A tryptophan sits on one of our target's helices, with a tyrosine beside it and a phenylalanine a turn away. This aromatic cluster marks one end of a binding site on a DUF6932 family protein from Streptomycetaceae. Facing it is a minibinder of 63 residues, two helices joined by a loop.

Here is the target: MEVYGLKSARYPQTSAWQAWGRLEGGPSMPVPTLVAATGTLPLGRYECTETEIRDAFVEHPDFASSVTRANIWNDWETARETVTSIVTVHSVWVAGSFTTSKVDPGDMDVVFLVNGSEFDTLDPQEQAIVSLFGTGSQGARKHGLQLDSYMIPWHCFPEPNPGRDQLQSNYYIARGYWDDFWLRSRSGPKGSPPVRQDAFPKRGYLEVKFRDYT

And here is the starting binder: MSKEIFANLGYLAVRLAMAYHMVDNGFLNDALSEEEKEEIKKALKKALSILVDIFEDQAKEES

A model of the two together, with the target as the first chain:
């Protein structure tokens, strides 16, 4: 088995759940219109289906001239199929310039919220494959996928206790960091020191929740 | 145990990727010189590159 050679992409959701629309918040909440002044999503985390994201950011007329978005989406489908075929993924956060008005983003930024108890019990080969998608720009892009992928292992402990143990504290730190980062807009060039006003949430990102783990 | 080792390496990668992301985005405070920030970024990238090589080698092995 190759790390990212699985290219038979199909959406891993059941049509019965989607047809009812109930778990996407009752009334539909499609991908919000981008803010014209900034080209970014409005402030928030928006639950969307993969179909809604593809329609808004790949197949939308505003991106008809894009030369990168279709391939990035195919690479995402490869990554999603690879990870979800091995371990339960509860959610994926989708963010970065792919979720903006930029015509030709260079990649998609994703955070896999992975079932931590399952991850801990995978065999070493499976753990290694999944972990490649937790290395940011170092793993998936080295293997030719236009994807910056991160991972949050989530053990789903019933009590919200950051001090319980290292697993729970790591979950809270990572969840807090990525949520906070994706809500921010930097006022200066990438790599320059942020200023205090950059700490205030100003933009949004997307979440895909998986409803069928079969 | 081999499972415990690779799970721990996965958790290490999660933390190192986040740390590298912080430094690459300039999130270290002004107490560090630009040279110190660059050396930290270089060290984190090297550590991640080593982990990626380890994961690639393990991903190729048959169970």
């Amino acid at each position: 088995m190759e790390v990212y050679g699985l290219k038979s992409a199909r959406y891993p959701q059941t049509s019965a759940w989607q047809a009812w629309g109930r778990l996407e918040g009752g009334p539909s909440m499609p991908v919000p219109t981008l803010v014209a002044a900034t080209g970014t999503l409005p402030l928030g985390r928006y639950e969307c289906t993969e179909t809604e994201i593809r329609d808004a950011f790949v197949e939308h007329p505003d991106f008809a001239s894009s030369v990168t978005r279709a391939n990035i989406w195919n690479d995402w489908e490869t990554a999603r199929e690879t990870v979800t075929s091995i371990v339960t993924v509860h959610s994926v956060w989708v963010a970065g310039s792919f979720t903006t008005s930029k015509v030709d983003p260079g990649d998609m930024d994703v955070v896999f919220l992975v079932n931590g108890s399952e991850f801990d019990t995978l065999d070493p080969q499976e753990q290694a494959i999944v972990s490649l998608f937790g290395t940011g720009s170092q793993g998936a892009r080295k293997h030719g996928l236009q994807l910056d992928s991160y991972m949050i292992p989530w053990h789903c402990f019933p009590e919200p206790n950051p001090g319980r143990d290292q697993l729970q504290s790591n979950y809270y730190i990572a969840r807090g960091y990525w949520d906070d980062f994706w809500l921010r807009s930097r006022s200066g060039p990438k790599g320059s020191p942020p200023v205090r006003q950059d700490a205030f949430p100003k933009r949004g990102y997307l979440e895909v929740k998986f409803r069928d783990y079969t | 145990m081999s499972k415990e080792i690779f799970a721990n390496l996965g958790y290490l990668a999660v933390r190192l990727a986040m740390a590298y992301h912080m430094v690459d985005n300039g999130f270290l405070n002004d107490a560090l010189s630009e040279e110190e920030k660059e050396e930290i970024k270089k060290a984190l990238k090297k550590a991640l590159s080593i982990l990626v090589d380890i994961f690639e080698d393990q991903a190729k092995e048959e169970s």

Every structure and every effect on binding that follows is computed, not measured. Residues numbered above 100 belong to the target, and the rest to the binder.

The binder's first helix runs from the target's P124, past F119 and P153, to that cluster of Y177, W178 and F181. Its second helix lies along the target's stretch from P124 to H143. In each round, a script makes a few swaps in the best design so far.

We begin with F6Y, L48Q and E56K, and the predicted association with the target deteriorates sharply. Positions 6 and 48 keep their partners. But E56 forms a salt bridge with the target's K142 and a hydrogen bond to H143, and lysine keeps neither. The binder's D53 loses its bridge to K142 as well. Repulsion between the lysines is a likely cause, though the swaps come together. We keep the starting design.

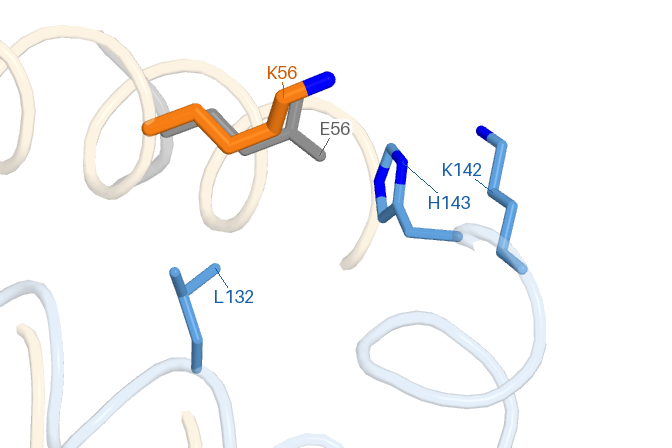
E56K beside the target's L132, K142 and H143, with the old side chain gray, the new one orange and target residues blue. These views use one predicted model apiece and draw its polar contacts as dashes; the text follows the consensus of the predictions, so the two can differ.

Next come F6Y and Y11T, and computationally this binder compares very unfavorably with the start. Y11, on the first helix, rests against the target's F119, P153 and L167 and hydrogen bonds to D120 and H155. Threonine only grazes F119 and D120, presumably too short to fill the space. Position 6 keeps its contacts, but nearby K3 and A7 lose their hydrogen bonds.

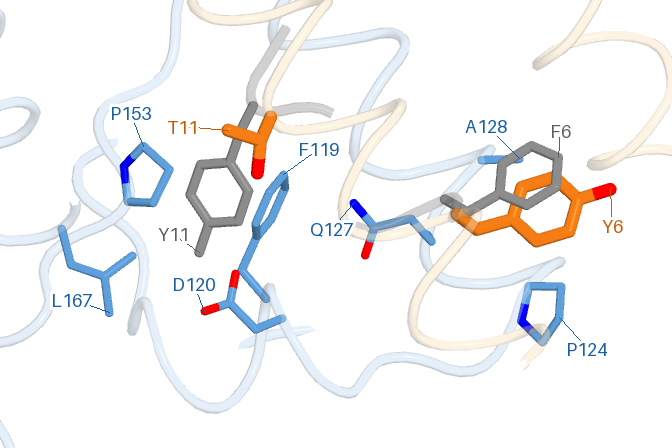
Y11T and F6Y with the target's F119, D120, P124, Q127 and P153.

For Y11F with V52I, the predicted affinity is a decline from the start. Phenylalanine preserves most of the ring's packing, but without a hydroxyl it gives up the hydrogen bonds to D120 and H155. On the second helix, I52 gains the target's L132 and loses G139. The missing hydroxyl may be the cost, although we cannot separate the swaps.

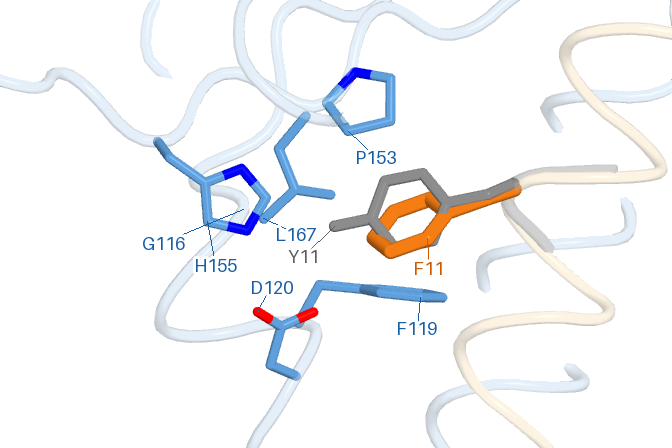
Y11F among the target's F119, D120, P153 and H155.

Under V14F and M18I, predicted affinity goes up. Valine at 14 touches only the target's M151 and P153, while phenylalanine also reaches F119, S131 and G134. I18 keeps methionine's partners, A174, Y177 and W178. The likeliest reading is that the ring fills a largely nonpolar hollow that valine leaves partly empty. Both swaps carry forward into a new best design so far.

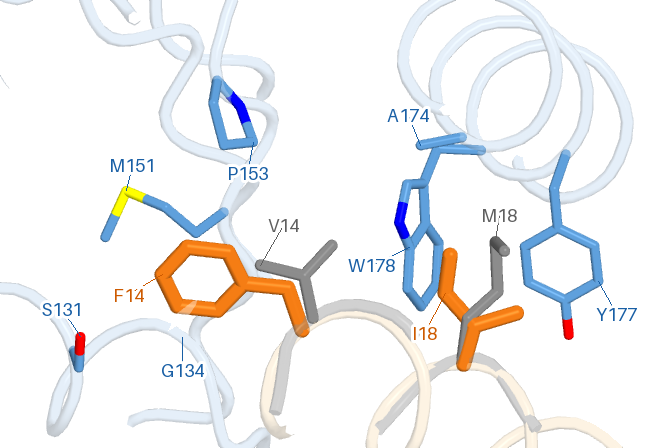
V14F and M18I with the target's S131, G134, M151, P153, Y177 and W178.

The binder bearing I18F and M22F is predicted to underperform that design. F18 still meets the target's Y177 and W178 but loses A174, and F22 simply touches Y177 as methionine does. Rings facing rings sounds attractive, yet these rigid side chains may fit the surface less well than aliphatic ones. Neither is kept.

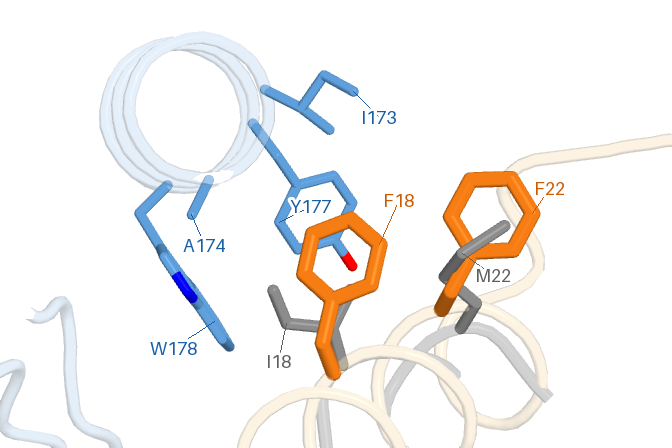
I18F and M22F facing the target's A174, Y177 and W178.

With Y11I and H21W, the modelled association seems to deteriorate badly. The binder cannot be placed with confidence, so we have no new contacts to read. We do know what is removed: the ring and hydroxyl of Y11, and a histidine that hydrogen bonds to the target's Y177 while nestling against W178 and F181. Tryptophan may be too bulky there, but either swap could be responsible.

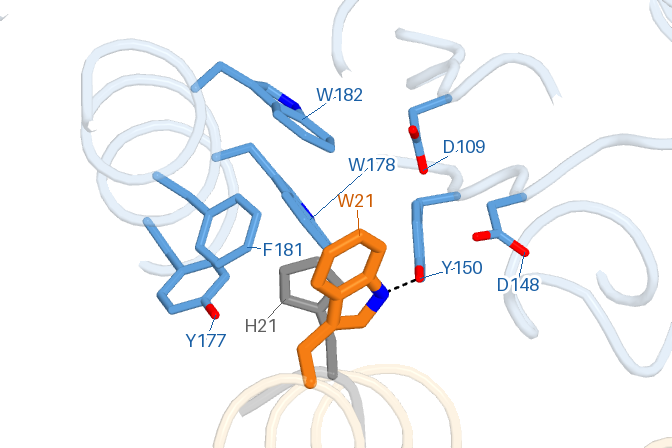
H21W near the target's Y150, Y177, W178 and F181.

Now take F14Q, H21R and A59L, which compute as binding far less favorably than the best design so far. Again the placement is unreliable. A polar amide replaces the ring at 14, a long cation replaces the histidine, and leucine adds bulk where A59 meets the target's Q125 and I129. Any of these might disturb the fit.

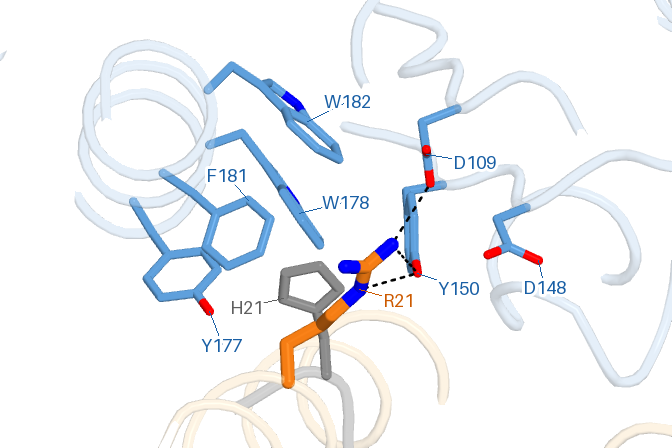
H21R near the target's D148, Y177, W178 and F181.

For F27L with F55Y, the affinity prediction is a steep decline. In the loop, F27 leans on the target's F181 and P194, whereas leucine finds no lasting partner, and the binder's N25 loses its hydrogen bond to R186. Y55 keeps phenylalanine's contacts with A128, S131 and L132. Its hydroxyl could be awkward to bury, though the contacts do not show that.

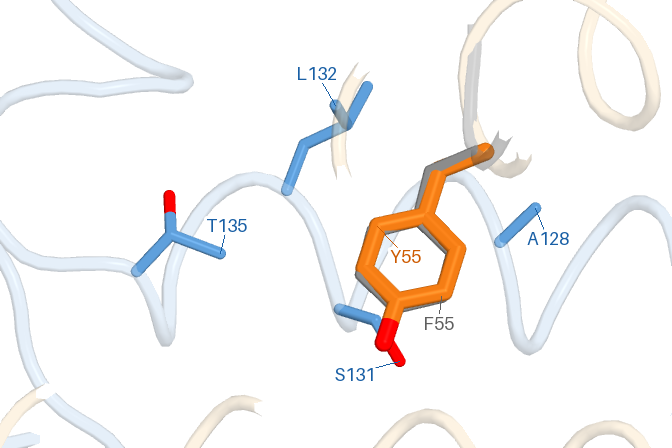
F55Y against the target's A128, S131, L132 and T135.

Under F27L, Q58E and E62P, predicted affinity holds steady. This time L27 touches the target's Y177 and F181. E58 lies against P124 and A128 just as glutamine does, and position 62 has no regular partner either way. Since F27L is tolerated here, suspicion for the previous round shifts toward F55Y. A tie leaves the best design so far in place.

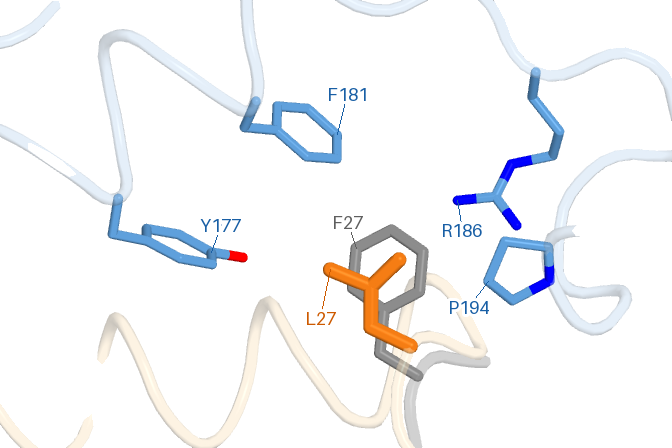
F27L with the target's Y177, F181, R186 and P194.

The binder bearing F14M, Y20F and L48W falls far short in the prediction. Methionine keeps the target's F119, M151 and P153 but misses S131 and G134. Position 20 hardly reaches the target with either ring. W48 retains T135 and Q138, while its neighbors K45 and V52 lose Q138 and G139, respectively. Poorer filling at 14 and crowding at 48 are both plausible.

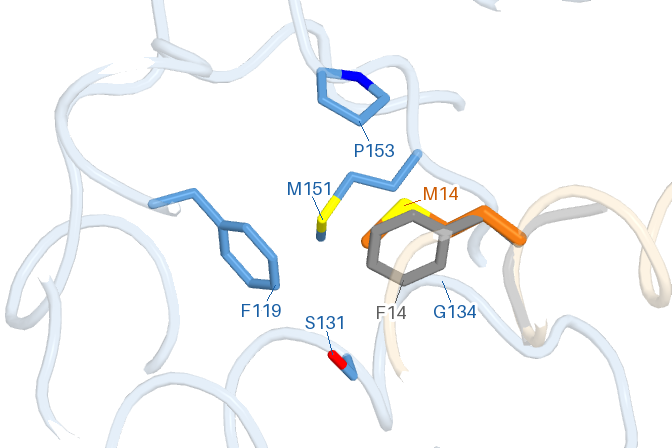
F14M among the target's F119, S131, G134, M151 and P153.

With A13Y and V52P, the predicted association weakens greatly. Y13 makes contact with the target's T135, which alanine only brushes. V52, however, sits against L132, T135, Q138 and G139, and proline keeps only L132. A turn away, E56 loses its salt bridge to K142. Proline lacks the backbone NH that a helix needs, so it probably distorts this stretch.

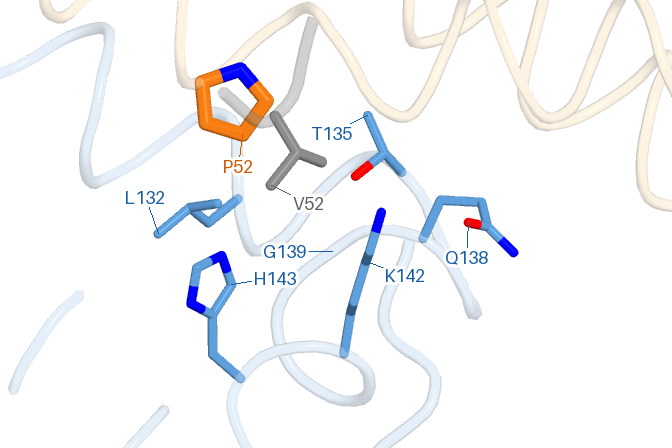
V52P with the target's L132, T135, Q138, G139 and K142.

Y11F and E56K now appear together, and computationally the binder compares unfavorably with the best design so far. F11 loses the hydrogen bond to the target's D120. K56 touches L132 and H143, but the salt bridges from both 53 and 56 to K142 disappear. These losses echo the earlier rounds, suggesting that the hydroxyl, the negative charge or both matter.

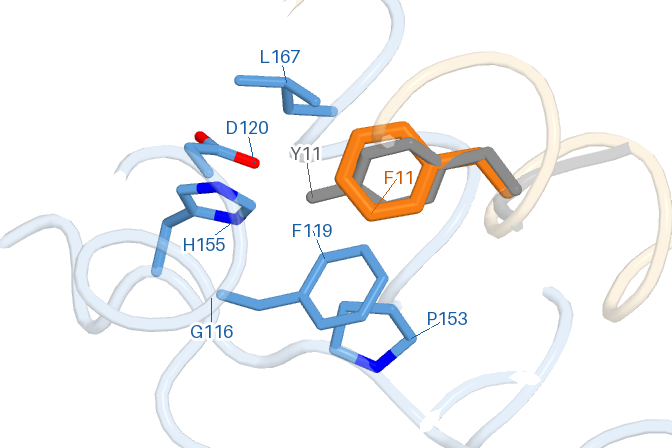
Y11F with the target's F119, D120, P153 and L167.

For K3L, F14A and E62S, the forecast is a drop in affinity. K3 lies along the target's T121 and P124, with a backbone hydrogen bond to Q127, while leucine merely skims D120. Alanine at 14 gives up nearly all of the ring's packing, and S62 just brushes Q125. The first two swaps are the likelier causes.

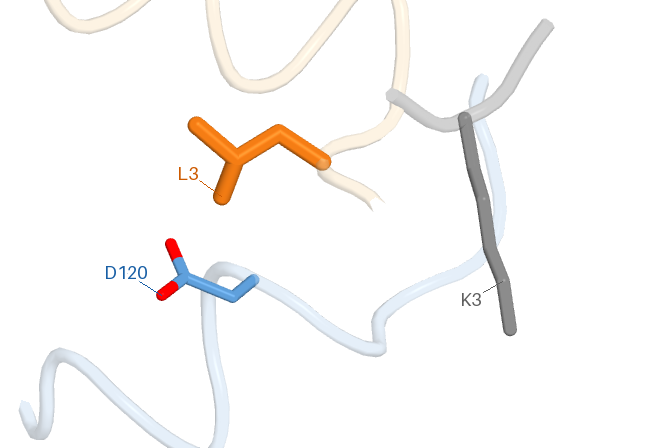
K3L near the target's D120, with the old binder laid onto the new pose.

Under F6V, I18M and E56D, predicted affinity rises. V6 keeps the target's P124 and Q127 and adds A128. Methionine returns to 18 with the same partners. D56 gives up L132 but keeps the salt bridge to K142 and the hydrogen bond to H143. Elsewhere V52 gains K142 and N29 gains P193, while F27 slips off the target. The shorter side chains may let the helices settle closer, but no single swap can claim the gain. All three carry forward.

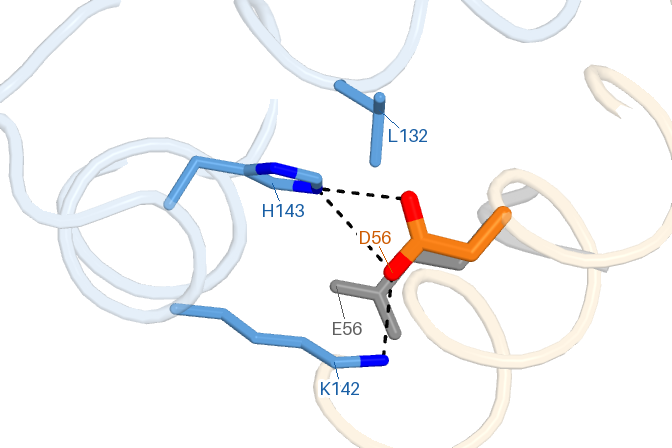
E56D beside the target's L132, K142 and H143.

The binder bearing Y11D and F14Y is expected to bind less well than this updated design. Aspartate abandons the target's F119, D120 and P153, and may be repelled by D120. Y14 holds M151 and P153 but loses F119, S131 and G134, so even an added hydroxyl may be unwelcome, unless the change at 11 is what displaces it.

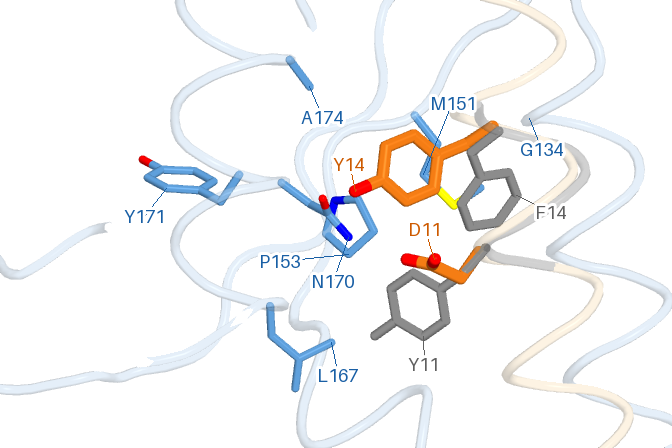
F14Y and Y11D with the target's M151, P153, L167 and N170.

With F27L, K45S and E61K, the modelled association seems to hold. Position 27 now lacks a regular partner with either side chain. S45 nearly lets go of the target's Q138, and K61 loses a glancing touch on Q125. These look like peripheral positions, and the swaps are not kept.

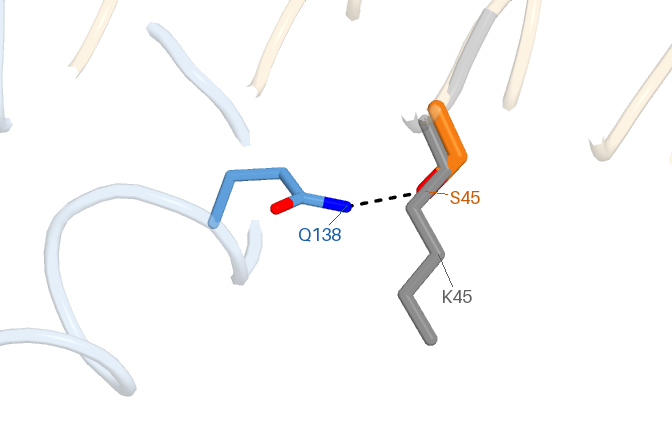
K45S beside the target's Q138.

Computationally, a binder with N29S, Q58E and E61K also binds comparably to the best design so far. S29 stays against the target's P193 but loses the hydrogen bond to the backbone of S192. Positions 58 and 61 keep their contacts despite the changed charges. A new salt bridge from the binder's D24 to the target's K190 may offset the lost bond. We stay where we are.

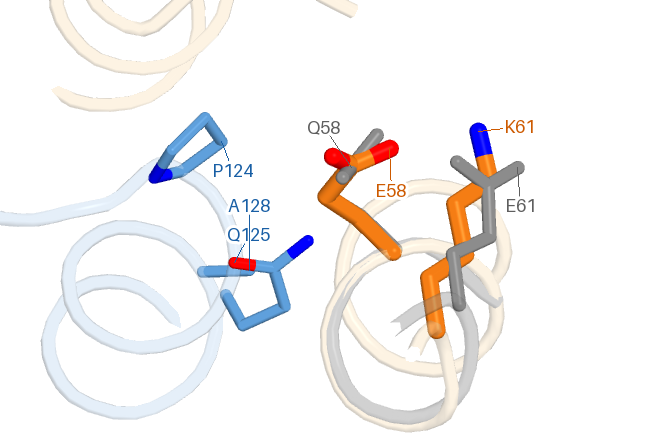
Q58E and E61K with the target's P124, Q125 and A128.

For V6F, A7F and F55M, predicted affinity declines. F6 leaves the target's P124, Q127 and A128 for Q166, F7 loses alanine's backbone hydrogen bond to Q127, and K3 loses its contacts too. M55 keeps phenylalanine's partners. Since earlier designs accommodate F6, the added bulk at 7 is the likelier reason that this end of the helix shifts.

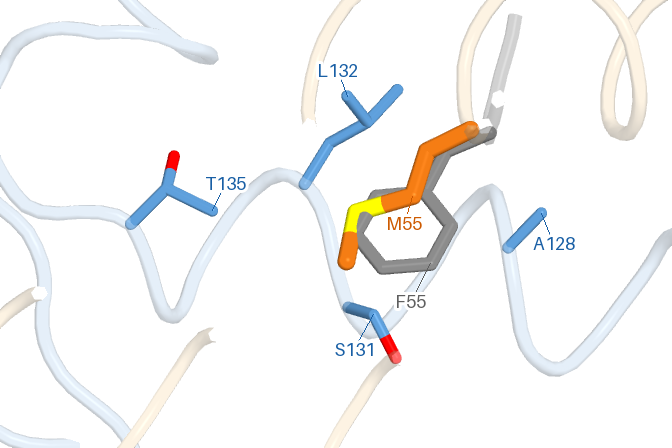
F55M against the target's A128, S131, L132 and T135.

The best design overall is therefore the one from the F6V, I18M and E56D round. It differs from the start by F6V, V14F and E56D, has a confidently modelled interface, and is predicted to bind better.

Here is its sequence: MSKEIVANLGYLAFRLAMAYHMVDNGFLNDALSEEEKEEIKKALKKALSILVDIFDDQAKEES

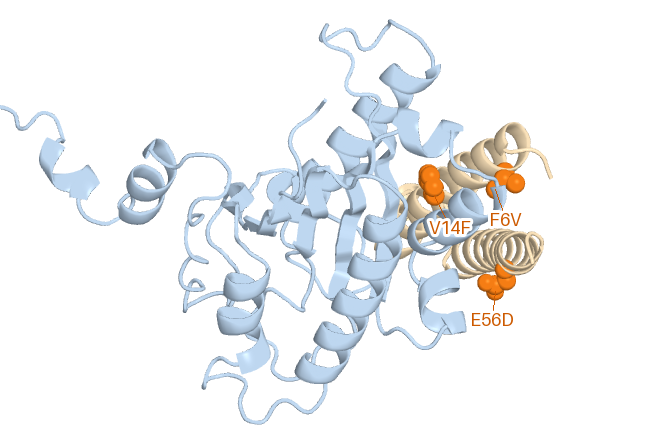
The whole final complex, with the target pale blue, the binder pale orange and the side chains that differ from the start as orange spheres.

So what does this target want? Allowing that the swaps always come in groups, the predictions favor a first helix with tyrosine at 11, packing on the target's F119 and P153 and hydrogen bonding to D120, and phenylalanine at 14, reaching from M151 across to S131 and G134. They favor methionine or isoleucine at 18 and the original histidine at 21 against the aromatic cluster. Near the target's P124 and Q127, they lean toward lysine at 3 and compact side chains at 6 and 7.

On the second helix, they favor valine at 52, phenylalanine at 55, and acids at 53 and 56 facing the target's K142, with 56 also bonding to H143. Positions 27, 29, 45, 58, 61 and 62 appear more forgiving. The things to avoid, on these predictions, are a positive charge at 56, proline at 52, a hydroxyl on the ring at 55, extra bulk at 7, and any trimming of the aromatic side chains at 11 and 14.